# Reading the interface between a minibinder and an ASCH domain

The target is an ASCH domain-containing protein from Alphaproteobacteria, or possibly one domain of it. Its binding site is formed mainly by helices and loops, mixing small and hydrophobic side chains with charged ones.

Target sequence: MSLSVEAALTRWPGAVTFRYGDSAALNAEILALVRSGAKTVSCDALAGFEARGEVLPEPGRVDIALDWTGRPACAVKTLAVEHLRFCDMDEDRVAPQGEFRDLAHWRQGYEAYLRRAGVFSPEAVMVVERFRVVEDFG

Starting minibinder, 63 residues: SEEEFPGPGQPTIADLEFILELLRRRYAASGRKDRRVAEAIAYFEERLREKAERVARGEEPDQ

Backbone model:
Amino acid sequence: MSLSVEAALTRWPGAVTFRYGDSAALNAEILALVRSGAKTVSCDALAGFEARGEVLPEPGRVDIALDWTGRPACAVKTLAVEHLRFCDMDEDRVAPQGEFRDLAHWRQGYEAYLRRAGVFSPEAVMVVERFRVVEDFG
Amino acid sequence: SEEEFPGPGQPTIADLEFILELLRRRYAASGRKDRRVAEAIAYFEERLREKAERVARGEEPDQ
């Protein structure tokens, strides 16, 4: 039985809902990694948060990850947030992102992404969030 | 559309094999008890099978 968004928000007051990824396939892939514990870090460019008017992640927040049909998949708690430049990314911060073989793979993927968004530079500030699942709704 | 998503696009066979190796190590470390890790392994095994078949049939490159 699936939990409603309303019920999830009642369990986690102050949470907002969000989706990982920008397609059903990517969302499912990322959720599989998050729910298994293989992915415990995510990142995105600070300029991207600013352009979209989005609130930055903040330690102590709990927010609700949805599946692509809009149903709650899990609640995740932000444990730590770092800002560091794209060029200062390292293997230790890439490995727990779970999606990339190594730093070179991360750089290739994120440079391409940031160039499409018009915000790439080697000095682009990345917001790096460490998190854990605090409730799995399925 | 596909030019606008983050990262390197569709996973390669090597990408999927790396993810599976990571998950299998995690599953072994849990004493083969972690249900979510087992489910993730099954998910990525199916994605790998599907990708390999499409590549073998010439329906897409492995890139």

All structures and binding outcomes here are computed predictions, with none measured experimentally.

Each step edits the running best, initially the starting design, and only an improvement is carried forward. Edited residues always belong to the binder, and the partners they touch belong to the target.

## Step 1: R36N

In helix 2, R36 forms a salt bridge with target D136, hydrogen-bonds to the G138 backbone and rests against the similarly charged R35. How does asparagine fare?

Prediction: It is inferior by the score, and the binder cannot be placed reliably. A short, neutral side chain probably cannot replace the salt bridge.

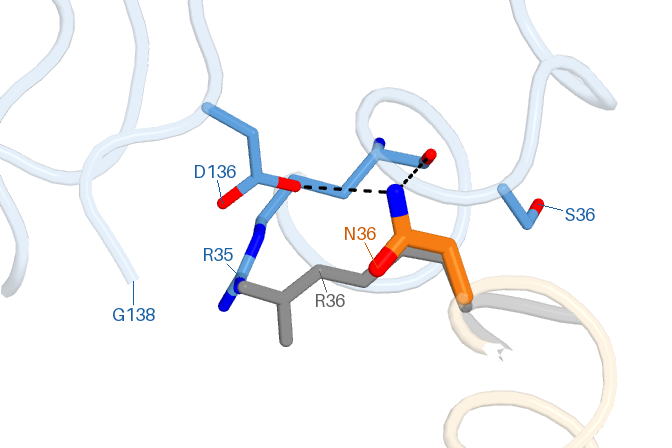
R36N is shown near target R35, S36, D136 and G138, with the old side chain gray, the new one orange and target residues blue. Throughout, dashed lines are the polar contacts of just the one model drawn; only those that persist from model to model count as bonds in the text.

## Step 2: R26A

R26, in helix 1, touches target G37 and hydrogen-bonds to its backbone. What follows from alanine here?

Prediction: The edit is expected to reduce affinity. No dependable binding arrangement emerges, perhaps because a methyl group cannot reach that target loop.

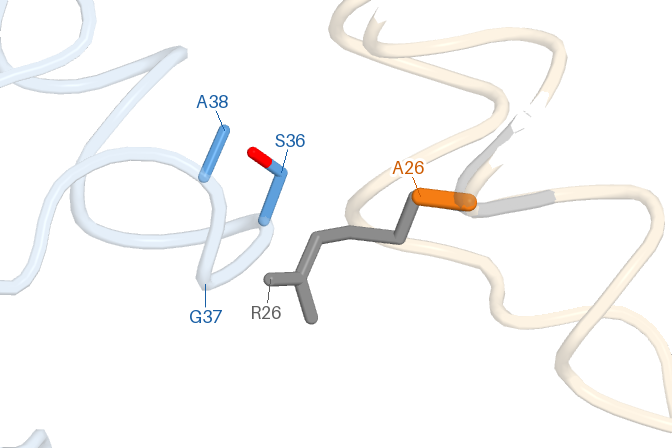
R26A is overlaid on the earlier pose beside target S36, G37 and A38.

## Step 3: E4M and F18Y

Loop residue E4 grazes target R116, while F18 in helix 1 lies against R101. What do methionine and tyrosine do?

Prediction: The pair is predicted to be tolerated, leaving the running best unchanged. M4 brushes target D22, S42 and C43, and Y18 meets F100 and R101, apparently preserving the aromatic role.

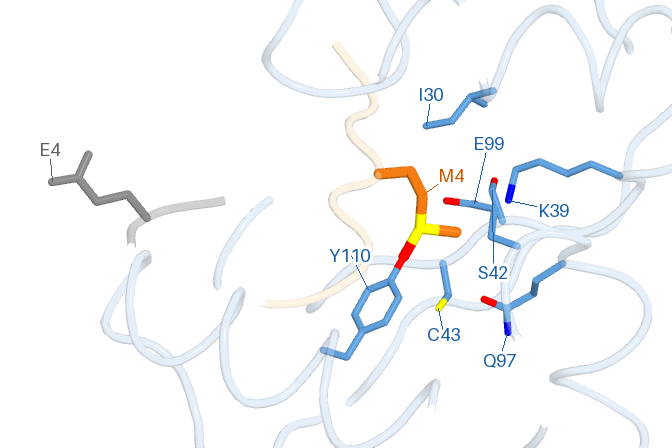
E4M appears near target S42 and C43, with the old binder overlaid on the new pose.

## Step 4: L22W, R36H and F44L

L22 in helix 1 has no lasting target contact, R36 pairs with D136, and F44 in helix 2 covers E29 and L33. How do tryptophan, histidine and leucine compare?

Prediction: Together they are predicted to be damaging, and the binder's placement becomes uncertain. Losing the arginine may contribute, though no edit is isolated.

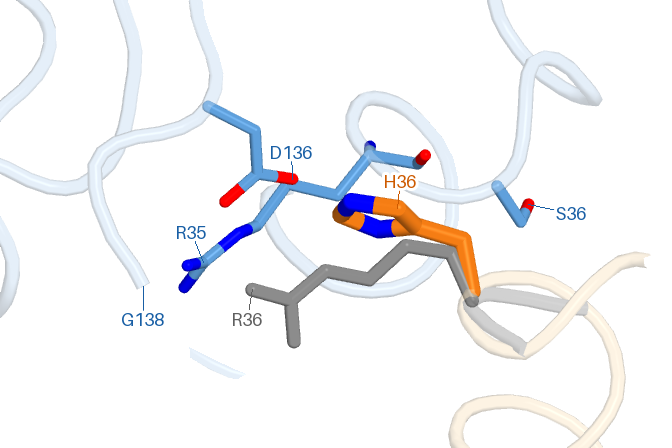
R36H is overlaid on the earlier pose near target R35, D136 and G138.

## Step 5: F44R

The ring of F44 sits on target E29 and L33. What happens with arginine?

Prediction: Reduced affinity is expected, with no convincing pose. Although target E29 is acidic, this patch seems to prefer hydrophobic packing to a positive charge.

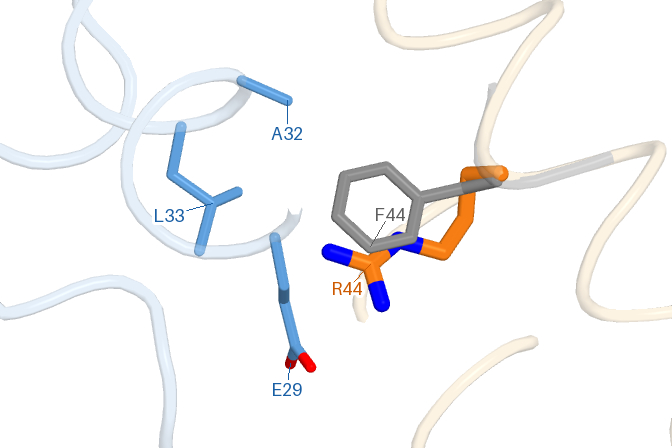
F44R is overlaid on the earlier pose beside target E29, A32 and L33.

## Step 6: D15L, L23Y and R36D

In helix 1, D15 forms a salt bridge with target R101 and L23 skims S36 and A38. R36 pairs with target D136. What do leucine, tyrosine and aspartate bring?

Prediction: By the score, this variant is inferior, and its position is unresolved. Plausibly, it suffers from removing both salt bridges and setting an acid near target D136.

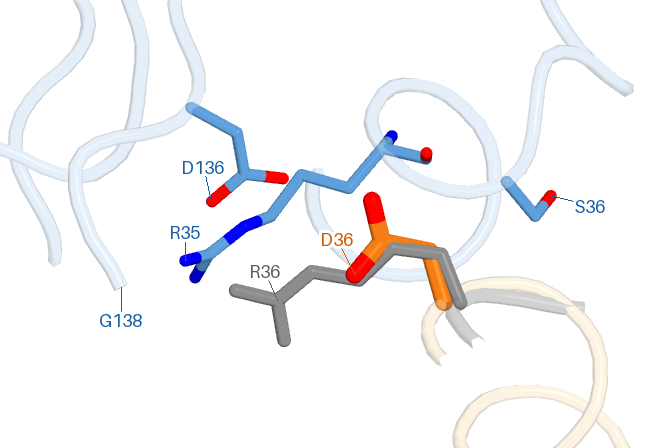
R36D is overlaid on the earlier pose near target R35, D136 and G138.

## Step 7: G7H, Y43F and F44Y

Loop residue G7 lightly touches target G109, Y113 and R116. In helix 2, Y43 meets target A28 and E29, and F44 meets E29 and L33. What comes of adding histidine and moving the hydroxyl to the neighboring ring?

Prediction: The combination is superior by the score and becomes the running best. H7 grazes target H105, both rings keep their partners, and Y44 hydrogen-bonds to the E29 backbone. Binder R47 gains a salt bridge with target E29, so these polar contacts may share the credit.

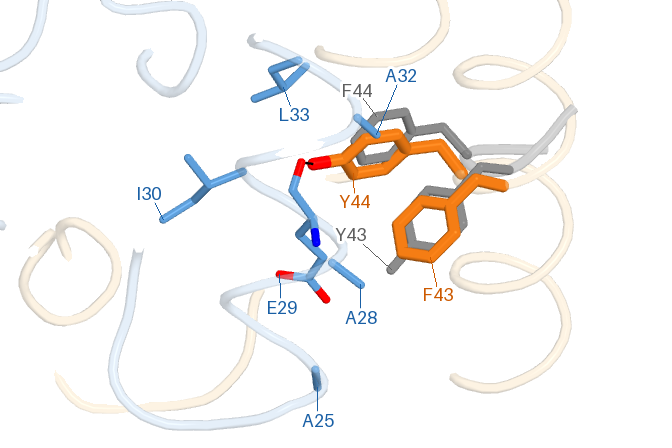
Y43F and F44Y face target A28, E29, A32 and L33.

## Step 8: F18W

F18 now rests on target F100 and R101. How does tryptophan compare?

Prediction: This edit is expected to enhance affinity and is kept. W18 has the same partners, and its broader ring probably covers them more fully.

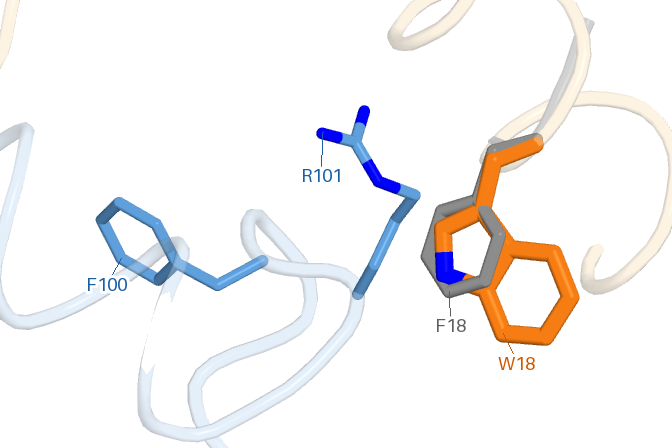
F18W is shown beside target F100 and R101.

## Step 9: F43V and Y44F

F43 contacts target A28, E29 and A32, while Y44 lies on E29 and L33 and bonds to the E29 backbone. What do valine and phenylalanine change?

Prediction: The pair is predicted to be advantageous and carries forward. Both positions keep their packing partners, but the hydrogen bond and binder R47's salt bridge disappear. The binder shifts, bringing its F5 onto target A45, A47 and G48, which may outweigh those losses.

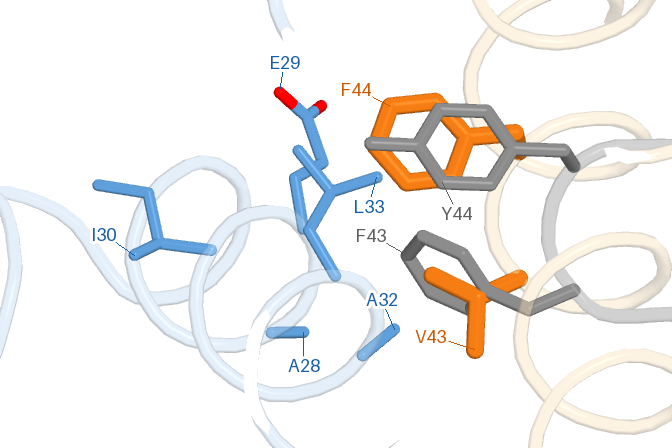
F43V and Y44F appear with target A28, E29, A32 and L33.

## Step 10: P8L, V37S and F44K

Loop residue P8 leans on target Y113, V37 in helix 2 on S36, and F44 on E29 and L33. How do leucine, serine and lysine fare?

Prediction: Affinity is expected to fall sharply, and no reliable complex is modelled. The positive charge at binder position 44 echoes step 5, but either other edit could also matter.

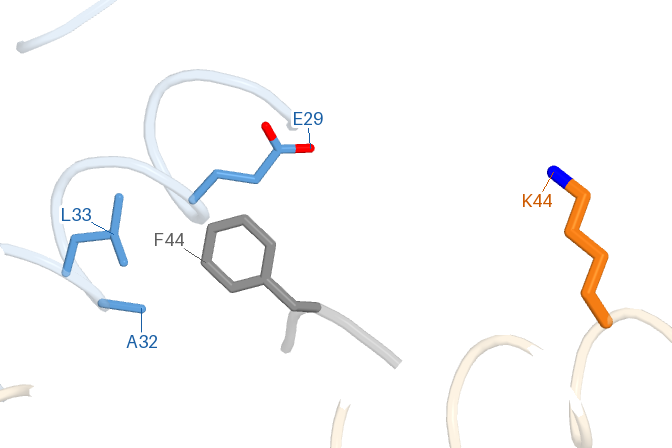
F44K is overlaid on the earlier pose beside target E29, A32 and L33.

## Step 11: Q10H, D15E and R26G

Loop residue Q10 brushes target S23, D15 hydrogen-bonds to H105, and R26 touches A38 and bonds to the G37 backbone. What results from histidine, glutamate and glycine?

Prediction: The variant is far inferior by the score. H10 gains target D22 and L26, and E15 retains H105, but G26 has no steady partner and several binder loop contacts are lost. Glycine probably costs both reach and helix stability, though its share is uncertain.

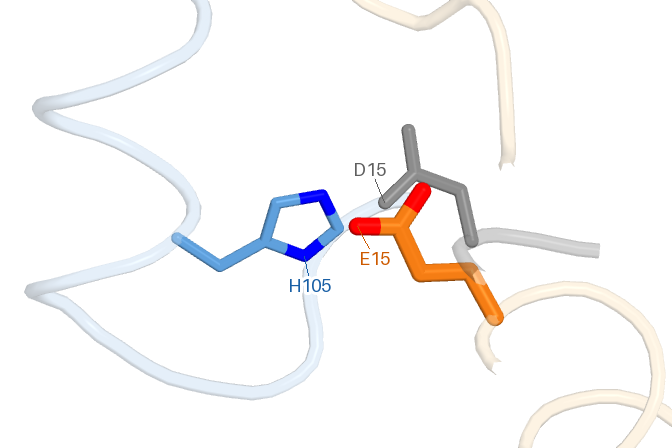
D15E is shown next to target H105.

## Step 12: P8F and R36A

P8 rests on target Y113, and R36 engages R35, S36, D136 and G138. What is the effect of phenylalanine and alanine?

Prediction: These edits are predicted to be damaging. In a shifted pose, F8 meets target E99, F100 and G109, while A36 only skims R35 and S36. New salt bridges from binder E39 and R47 apparently cannot offset losing the D136 pairing and binder F5's packing.

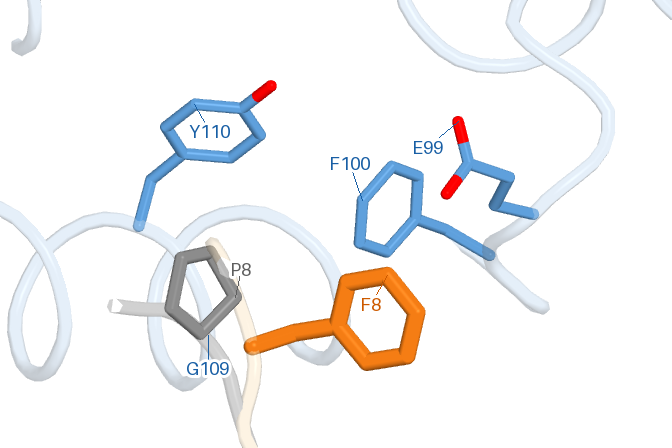
P8F appears near target E99, F100, G109 and Y110, with the old binder overlaid on the new pose.

## Step 13: R26M and R36K

R26 reaches target G37 and A38, while R36 bonds to D136 and G138. How do methionine and lysine compare?

Prediction: The variant is about level by the score and is not adopted. Both backbone hydrogen bonds vanish, but M26 still touches target A38 and K36 keeps the D136 salt bridge. Length at 26 and positive charge at 36 may be what counts.

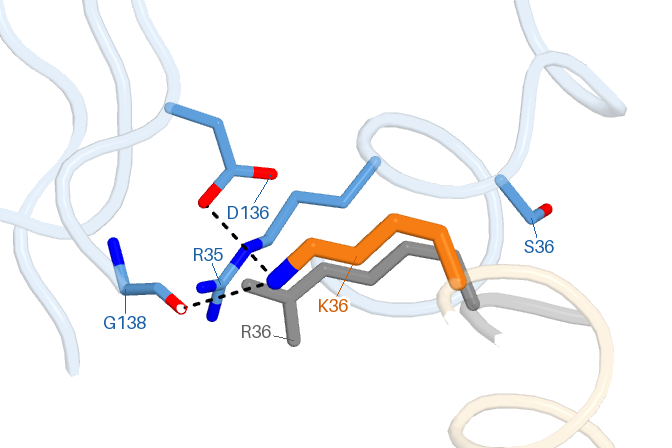
R36K is shown among target R35, S36, D136 and G138.

## Step 14: R36N and F44Y

R36 pairs with target D136, and F44 covers E29 and L33. What do asparagine and tyrosine do in this background?

Prediction: They are expected to reduce affinity greatly. N36 hydrogen-bonds to target D136 and the R35 backbone, and Y44 to the E29 backbone. Neutral bonds seem a poor substitute for the salt bridge, although tyrosine may contribute.

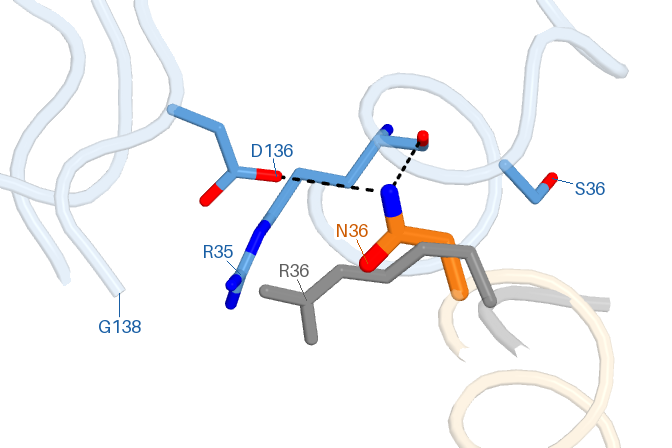
R36N appears with target R35, S36, D136 and G138.

## Step 15: P6I and R36L

Loop residue P6 sits against target R116 and A117, and R36 bonds to D136 and G138. What follows from isoleucine and leucine?

Prediction: The result is inferior by the score. I6 makes a backbone hydrogen bond with target R116 as the loop's contacts rearrange. L36 touches target R35 and D136 but offers no charge, a likely cost.

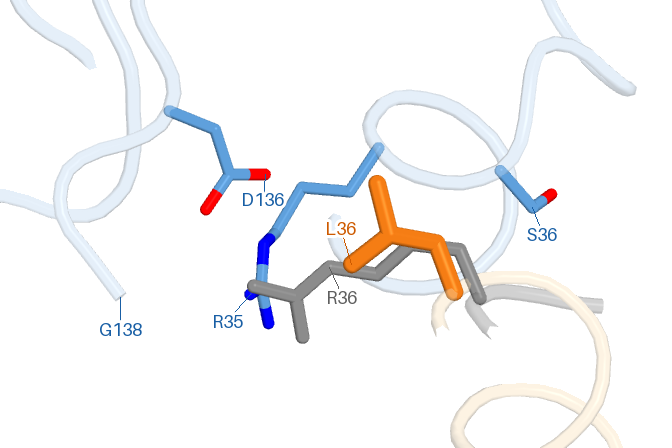
R36L is drawn beside target R35, S36, D136 and G138.

## Step 16: L22A and F44M

L22 lacks a steady partner, while F44 lies on target E29 and L33. How do alanine and methionine fare?

Prediction: Enhanced affinity is expected, and this becomes the running best. A22 also lacks a partner, and M44 keeps target E29 and L33. Flexible methionine may fit more closely, but the contacts do not explain the gain.

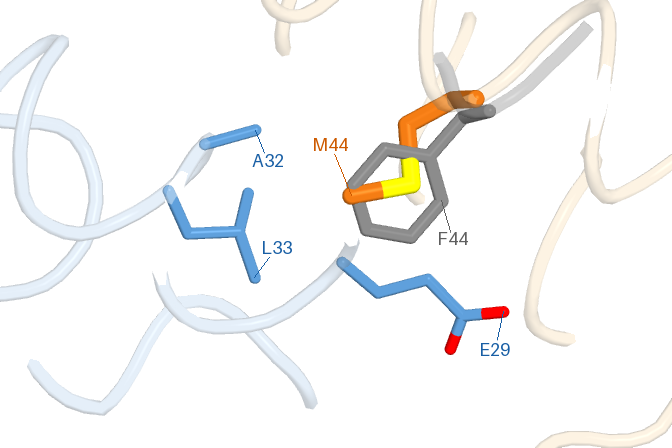
F44M faces target E29, A32 and L33.

## Step 17: R26I

R26 now simply rests against target A38. What does isoleucine do?

Prediction: It is predicted to be strongly damaging. I26 scarcely reaches target A38, and binder R36 loses its bond to G138. The branched side chain is probably too short.

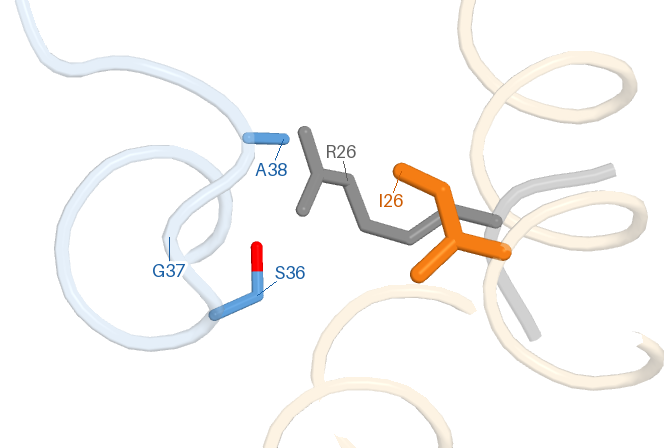
R26I is shown near target S36, G37 and A38.

## Step 18: F5W and R26K

Loop residue F5 nestles among target A47, G48, A51, Y113, A117 and V119, and R26 touches A38. What changes with tryptophan and lysine?

Prediction: The pair is predicted to be tolerated, without displacing the running best. W5 adds contact with target R52 and a hydrogen bond to Y113, while K26 retains A38. Each seems to fill its predecessor's role.

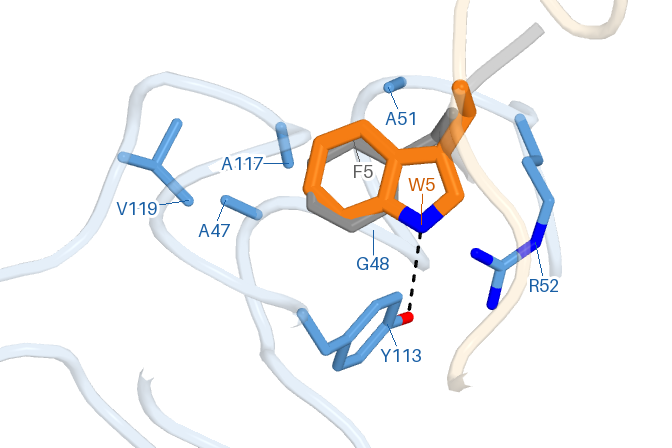
F5W appears among target A47, G48, A51, R52, Y113, A117 and V119.

## The overall best

The step 16 design is the overall best, far superior to the start by the score, with a confidently predicted interface. It carries G7H, F18W, L22A, Y43V and F44M.

Final sequence: SEEEFPHPGQPTIADLEWILEALRRRYAASGRKDRRVAEAIAVMEERLREKAERVARGEEPDQ

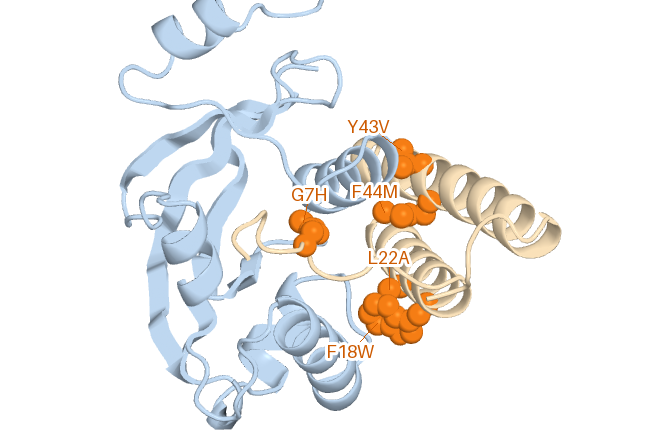
The final complex shows the target in pale blue and the binder in pale orange, with side chains that differ from the start as orange spheres.

## What this target wants

In binder helix 2, the predictions favor a long, positive side chain at 36 to pair with target D136. They also favor hydrophobic packing from A40, V43 and M44 along the target helix bearing A28, E29, A32 and L33.

In helix 1, they favor tryptophan at 18 against target F100 and R101, and a long, flexible residue at 26 reaching A38. Binder D15 bonds to target R101 and H105, though it is never edited alone. In the binder loop, an aromatic residue at 5 fills the patch between target A47 and V119, with binder P6 and P8 packing nearby.

The predictions argue against neutral or acidic residues at binder position 36, small or beta-branched ones at 26, and positive charge at 44. Added hydrogen bonds alone are no guarantee of better predicted binding.